# Minibinder variants against a Terrisporobacter YokE-like PH domain

The target is the YokE-like PH domain-containing protein from Terrisporobacter.

Target sequence: MKLCHFNYFLKENEKITFFTECKLKSITAFDILDTEGLLLASDRRLIFCKLIGDHPHLLQSYEYKYISSCCIKENGDDIYLYMKYNGDPIKIMGLDKPIYEDIINFISSGDKVNYNAL

Starting binder: MKFKRRLKLPEVIFYVRRVKSKIKRARAKIKYLGFDKEKDLKTILKRRQELKELEEQIEKLSPEDRKKALKEHNKADAAWLEAADEFKLKEAAQ

A model of the two together, with the target as the first chain:
Amino acid sequence: MKLCHFNYFLKENEKITFFTECKLKSITAFDILDTEGLLLASDRRLIFCKLIGDHPHLLQSYEYKYISSCCIKENGDDIYLYMKYNGDPIKIMGLDKPIYEDIINFISSGDKVNYNAL
Amino acid sequence: MKFKRRLKLPEVIFYVRRVKSKIKRARAKIKYLGFDKEKDLKTILKRRQELKELEEQIEKLSPEDRKKALKEHNKADAAWLEAADEFKLKEAAQ
Repeated sequence: MKLCHFNYFLKENEKITFFTECKLKSITAFDILDTEGLLLASDRRLIFCKLIGDHPHLLQSYEYKYISSCCIKENGDDIYLYMKYNGDPIKIMGLDKPIYEDIINFISSGDKVNYNAL
Repeated sequence: MKFKRRLKLPEVIFYVRRVKSKIKRARAKIKYLGFDKEKDLKTILKRRQELKELEEQIEKLSPEDRKKALKEHNKADAAWLEAADEFKLKEAAQ
């Protein structure tokens, strides 16, 4: 997977620093997602997309500032990341625990880098 | 908007850009011009449905044309996600 394929929906000076395949479940008043895709982390948000041929299709954008809770949950053998985005529950699945910990660190306010602040 | 025929690339790009413009106006209305939960939700859902119908048209294009159309569609999707965020912020502030 080449990071340059995602440049055209990134904001100015936004850089992707991490990506992984995962499954995402989200049920909101706007949309229902329960699908596999690619999760990307940037300096300001998580991005969830799906490939159509060789090209990404943007499905979700979760700005870190709007994530209000975030924790690893275990349900038997299942380990997943739970978070709320603008009050809506989001479940990220299919990863190992260290990867969930990395995602939590990206979400924490101490990991934000604002390239437009000079 | 339901289409009775397969659209060609220029038509798909035109409609995607038109829907994106309407999404940006909907976000500005929610943010600056007075939030109306019921009316604004209906607008946000309508624009989402229009984007899904255009996505169906994009899937019918040649691989090369699909790439070009998806680039434009992703810009509209990003605008829609921003409008949805604005809606939720205003809803929570009530």

All structures and outcomes here are computed predictions, and none has been tested by experiment.

## The contacts around target Phe30 and Leu58

Compared with the starting design, our first incumbent, the binder carrying isoleucine 44 to tryptophan shows a large loss of predicted affinity. Ile44, in the binder's second helix, rests against Phe30 in a target loop. The candidate cannot be placed reliably on the target, perhaps because the indole is too bulky for this space.

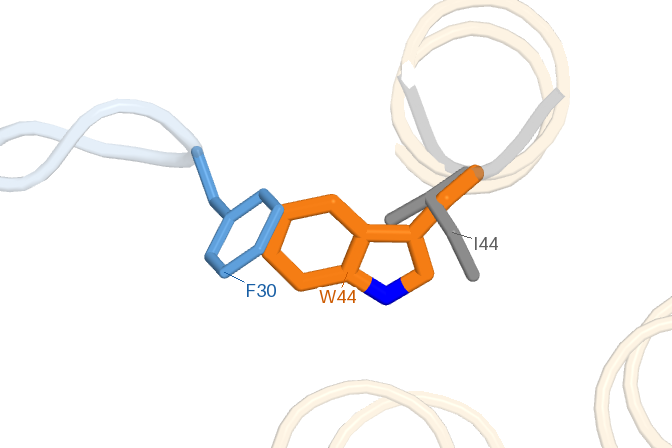
Isoleucine 44 (gray) to tryptophan (orange), overlaid on the incumbent's pose, with target Phe30 in blue. In every panel, a dashed line is a polar contact in that particular model; the description keeps to bonds found in a majority of the models.

Per the model, changing leucine 81 to glutamate and leucine 89 to tyrosine probably lowers affinity sharply. Both sit in the binder's third helix, where Leu81 meets target Leu58 and Gln60, and Leu89 meets target Tyr66. No dependable pose emerges. Burying a charge at position 81 could be costly, but the two effects are not separated.

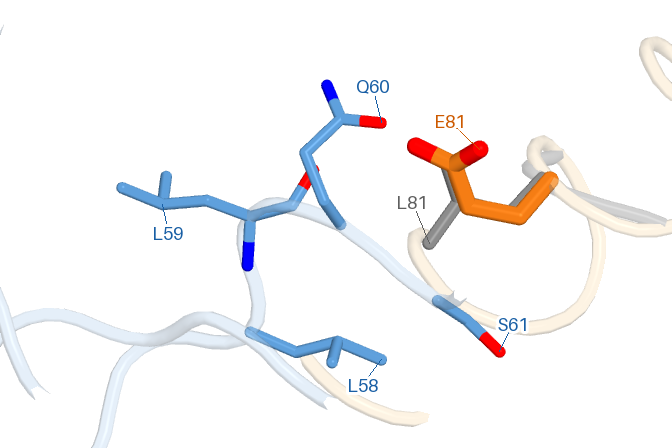
Leucine 81 to glutamate, overlaid on the incumbent's pose beside target Leu58 through Ser61.

Modeling suggests that, with leucine 81 to valine alone, the binder loses much of its affinity. Its placement becomes uncertain. Valine is still nonpolar, but it is shorter and less suited to a helix, so this position may need leucine's reach toward the target strand.

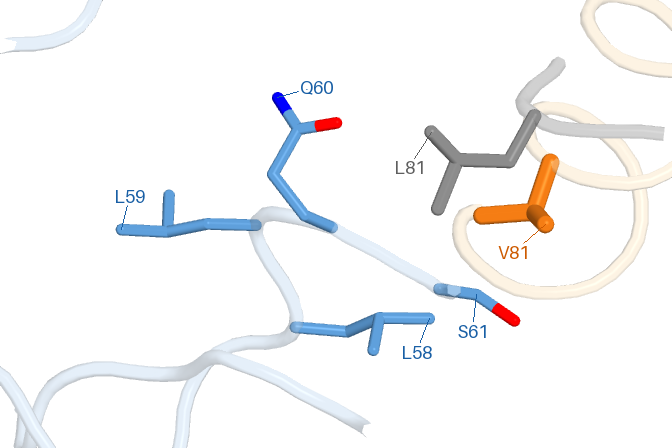
Leucine 81 to valine, with target Leu58 through Ser61.

The alanine 78 to glutamate candidate is predicted to bind about as tightly as the incumbent. Ala78, in the third helix, only grazes target Leu58. Glutamate lies against that leucine and forms salt bridges with target Lys11 and Arg45, which may only repay the cost of taking water away from the charges. The change is not kept.

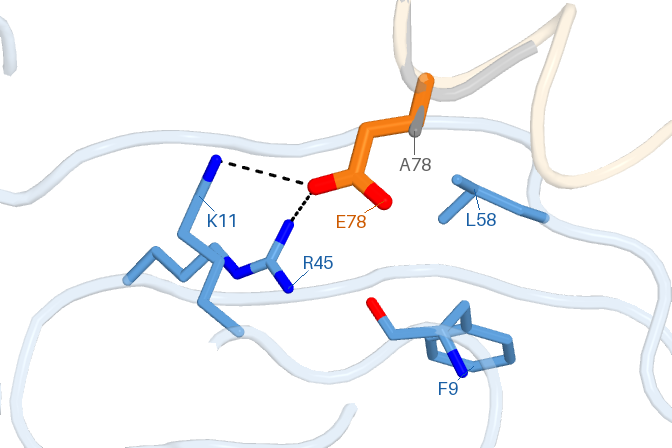
Alanine 78 to glutamate, with target Lys11, Arg45 and Leu58.

## Polar side chains along the third helix

With aspartate 77 to leucine and aspartate 85 to phenylalanine, predicted affinity appears lower than the incumbent's. Binder Asp77 hydrogen-bonds to target His57, while binder Asp85 bonds to target Tyr85 and Asn86 despite the nearby negative charge of target Glu63. Neither replacement side chain can make those bonds, but the pose is unreliable and neither change can be singled out.

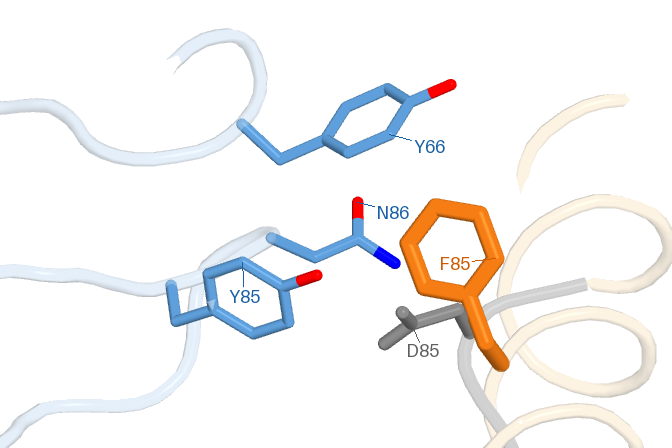
Aspartate 85 to phenylalanine, with target Tyr66, Tyr85 and Asn86.

Relative to the incumbent, the binder carrying lysine 88 to methionine shows a steep drop in computed affinity. Binder Lys88 lies along target Phe30 and Asn86 and ends in a salt bridge with target Asp88. Methionine offers similar length without the charge and yields no trustworthy pose, suggesting that the ion pair matters.

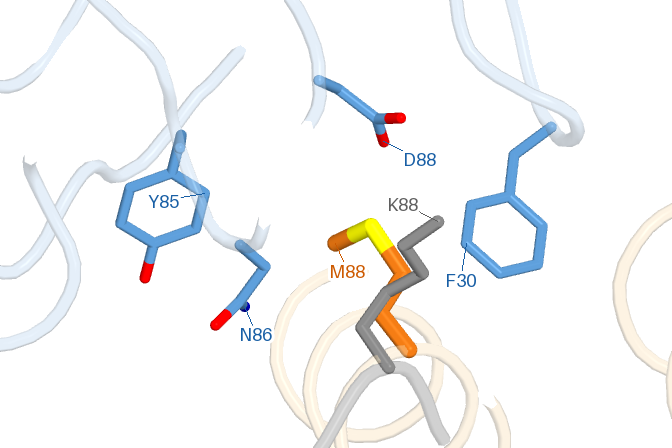
Lysine 88 to methionine, with target Phe30, Asn86 and Asp88.

According to the model, asparagine 74 to tryptophan probably weakens binding greatly. Binder Asn74 nestles among target Tyr8, Phe9 and His57, hydrogen-bonding to that tyrosine and to the target backbone at Pro56 and Leu58. The candidate has no settled placement, and a large ring is unlikely to reproduce the small amide's bonds.

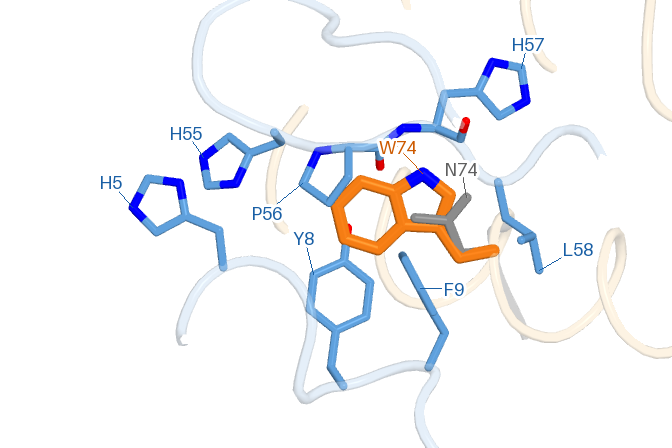
Asparagine 74 to tryptophan, overlaid on the incumbent's pose near target Tyr8, Phe9 and Pro56 through Leu58.

Modeling suggests that, on changing aspartate 77 to methionine, the binder gains a great deal of affinity. The hydrogen bond to target His57 gives way to contact with target Leu58 and Leu59. A flexible, nonpolar chain plausibly suits these leucines better than a carboxylate does. The earlier leucine at position 77 came with a second change, so it does not test this idea. The Met77 candidate becomes the incumbent.

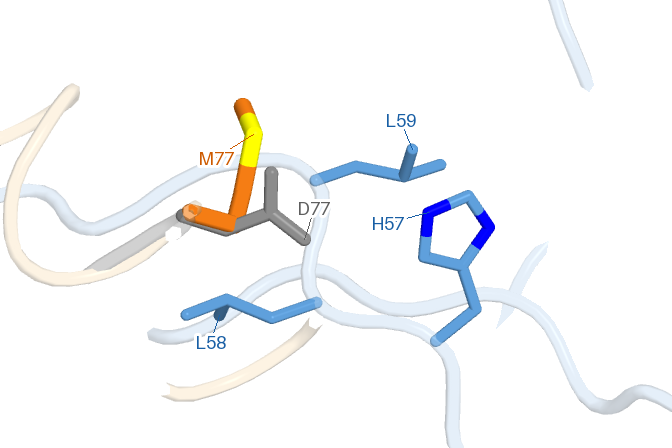
Aspartate 77 to methionine, with target His57, Leu58 and Leu59.

## Facing target Asp31, His57 and their neighbors

The candidate with arginine 48 to lysine and leucine 70 to arginine is expected to bind far less tightly than the incumbent. Arg48, in the second helix, forms a salt bridge with target Asp31, and Leu70, in the third, covers target Ile52 and His57. The new pose is unresolved. Lysine's shorter reach, a charge in place of nonpolar packing, or both could be responsible.

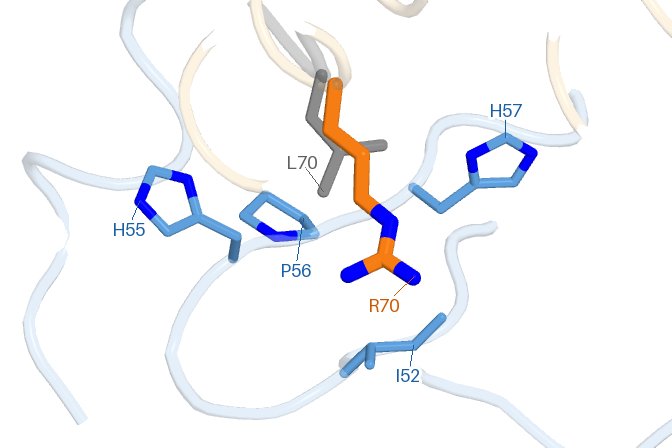
Leucine 70 to arginine, with target Ile52, His55 and His57.

With leucine 41 to isoleucine and asparagine 74 to glutamine, modeled affinity seems much lower than the incumbent's. Leu41, in the second helix, touches target Phe30, while binder Asn74 still bonds to the target backbone. Although both changes are conservative, no reliable complex results. Either the shifted branch or the longer amide may spoil a close fit.

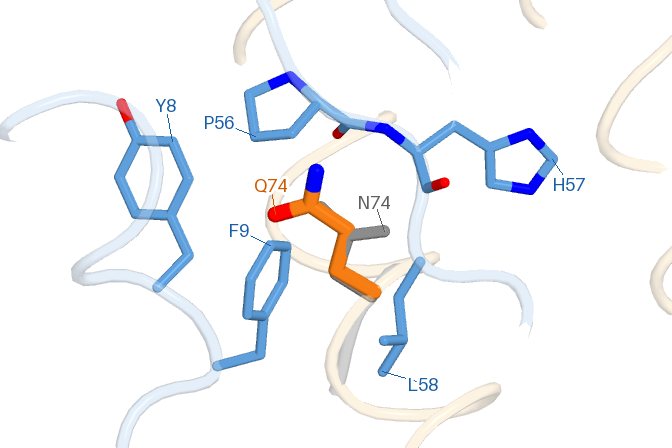
Asparagine 74 to glutamine, overlaid on the incumbent's pose near target Phe9, Pro56 and Leu58.

Against the incumbent, the binder carrying arginine 48 to proline and alanine 78 to glycine shows a large predicted loss of affinity. Binder Pro48 gives up the salt bridge to target Asp31 and hardly reaches target Phe30. Binder Gly78, like alanine, only brushes target Leu58. Both replacements can also destabilize helices, proline especially.

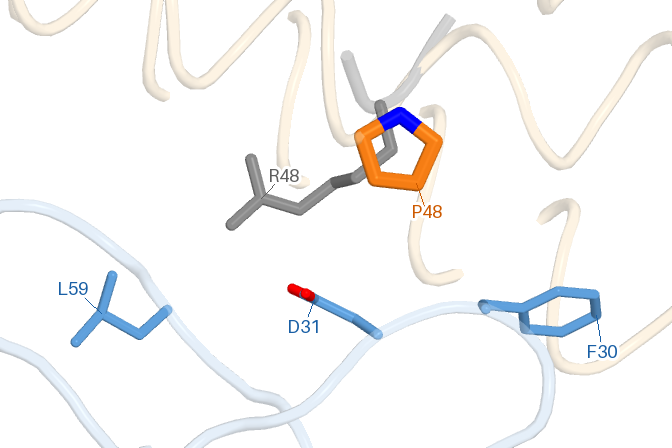
Arginine 48 to proline, with target Phe30, Asp31 and Leu59.

Per the model, glutamate 55 to alanine probably boosts affinity greatly. Glu55, in the second helix, leans on target His57 and hydrogen-bonds to it, whereas alanine scarcely reaches it. The contacts alone do not explain the gain, though alanine favors helices and may spare the cost of partly burying an acid. Ala55 joins Met77 in the incumbent.

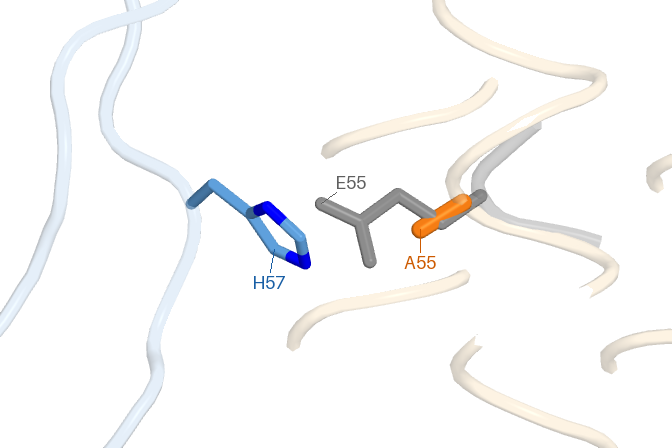
Glutamate 55 to alanine, with target His57.

Modeling indicates that, with lysine 52 to alanine and lysine 88 to phenylalanine, the binder loses much of its affinity. Position 52, in the second helix, loses its salt bridge to target Asp31. Binder Phe88 touches target Phe30 and Asn86 but cannot pair with target Asp88. The pose shifts, and binder Arg48 no longer rests against target Asp31. Either missing charge could contribute.

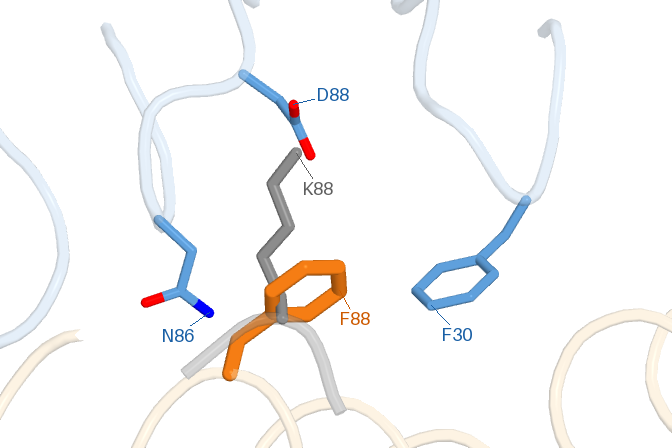
Lysine 88 to phenylalanine, with target Phe30, Asn86 and Asp88.

The leucine 70 to histidine candidate is predicted to bind much less tightly than the incumbent. Leucine contacts target Ile52 and His57, while histidine contacts target His55 and His57. Binder Arg66 also loses target Ile52, and binder Lys67 loses target His55. A polar ring appears to be a poor substitute for leucine beside the target's isoleucine.

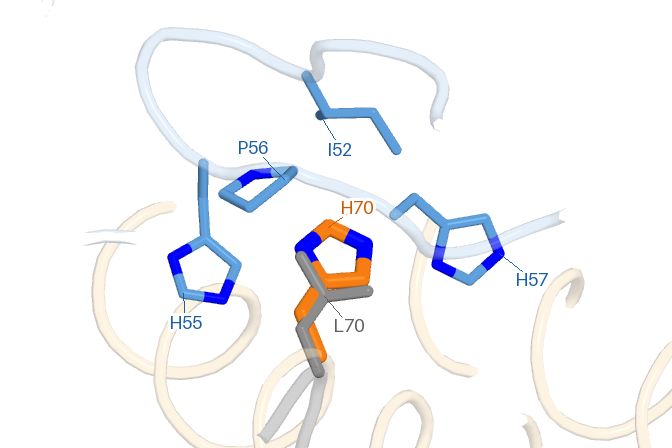
Leucine 70 to histidine, with target Ile52, His55 and His57.

## The target's loops and the strand at Leu58

With leucine 45 to arginine and arginine 66 to tryptophan, computed affinity appears higher than the incumbent's. In the second helix, binder Arg45 keeps leucine's contact with target Phe30 and adds a hydrogen bond to the backbone of target Ala29, a residue that binder Leu41 now also touches. In the third helix, Trp66 keeps the contact with target Ile52 and extends over target Gly53. The new bond, the broader ring or both may help, and both changes carry forward.

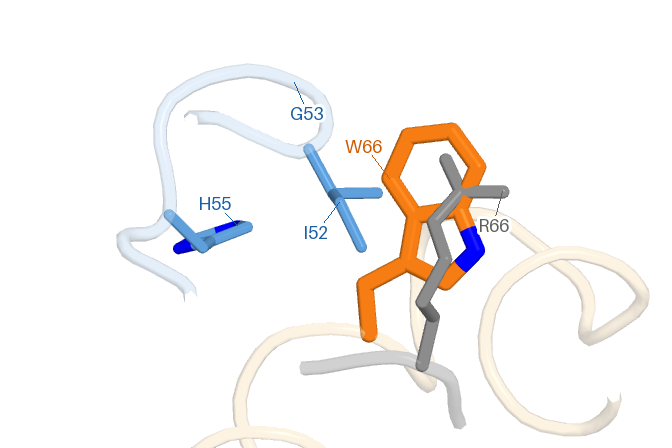
Arginine 66 to tryptophan, with target Ile52, Gly53 and His55.

Compared with this incumbent, the binder carrying alanine 78 to glycine shows essentially no change in predicted affinity. Either residue only skims target Leu58, and binder His73 loses contact with target His57 at no evident cost. This points to proline as the likelier cause of the earlier paired loss, although the background differs. Ala78 stays.

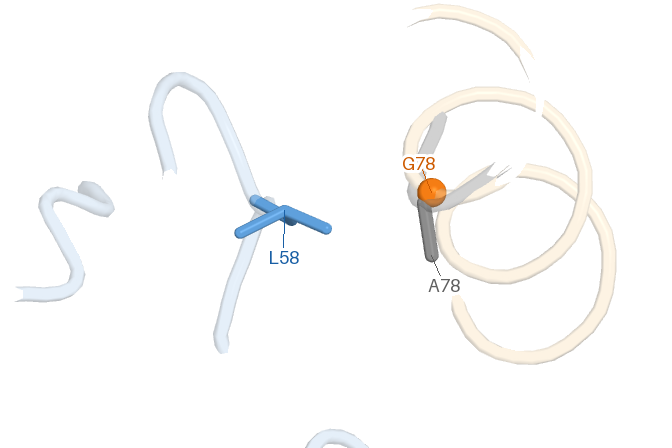
Alanine 78 to glycine, with target Leu58.

By the model's account, lysine 88 to phenylalanine alone probably lowers affinity severely. The candidate has no credible pose. Like methionine, phenylalanine cannot form the salt bridge to target Asp88, which strengthens the inference that this position needs its positive charge.

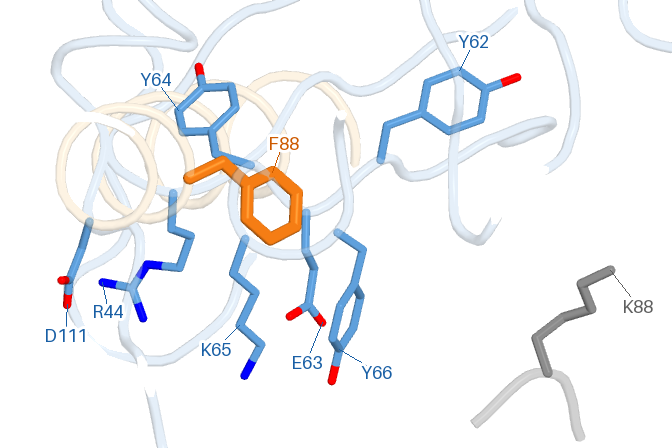
Lysine 88 to phenylalanine, overlaid on the incumbent's pose, with target Arg44, Tyr62 through Tyr66 and Asp111.

Modeling suggests that, on changing asparagine 74 to alanine, the binder loses affinity. Alanine touches target Tyr8 and Phe9 but gives up the bonds to the target backbone at Pro56 and Leu58, and binder His73 loses target His57. Together with the tryptophan result, this suggests that the site needs a compact hydrogen-bonding group. Asn74 stays.

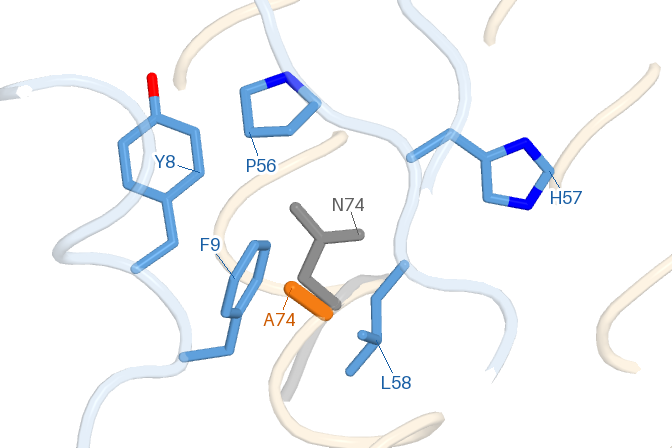
Asparagine 74 to alanine, with target Tyr8, Phe9, Pro56 and Leu58.

## The whole interface

The best design carries leucine 45 to arginine, glutamate 55 to alanine, arginine 66 to tryptophan and aspartate 77 to methionine. It is predicted to bind far better than the start, with a confidently modeled interface.

Final binder: MKFKRRLKLPEVIFYVRRVKSKIKRARAKIKYLGFDKEKDLKTIRKRRQELKELAEQIEKLSPEDWKKALKEHNKAMAAWLEAADEFKLKEAAQ

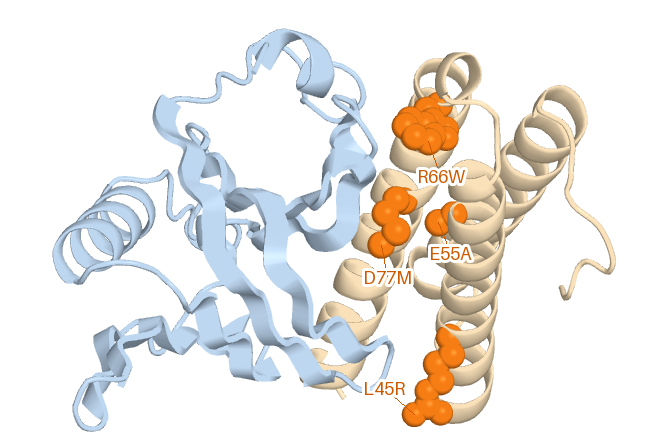
The final complex, with the target pale blue, the binder pale orange and side chains that differ from the start as orange spheres.

The predictions favor a binder that surrounds target Phe30 with nonpolar side chains, here Leu41, Ile44, Trp80, Ala84 and Phe87. Along the target strands from Ile52 to Ser61, they favor leucine at binder positions 70 and 81, methionine at 77 and alanine at 55. Binder Arg45 and Trp66 are favored as a pair, while position 78 tolerates glutamate or glycine without benefit.

The polar contacts with the clearest support are those of binder Asn74 with the target backbone and binder Lys88 with target Asp88. Binder Arg48 and Lys52, facing target Asp31, also look worth keeping, as does binder Asp85, though each is changed only alongside another residue.

The predictions disfavor the original acids at binder positions 55 and 77, even though both hydrogen-bond to the target. They also argue against tryptophan at 44, histidine at 70, tryptophan or alanine at 74, valine at 81 and nonpolar replacements at 88.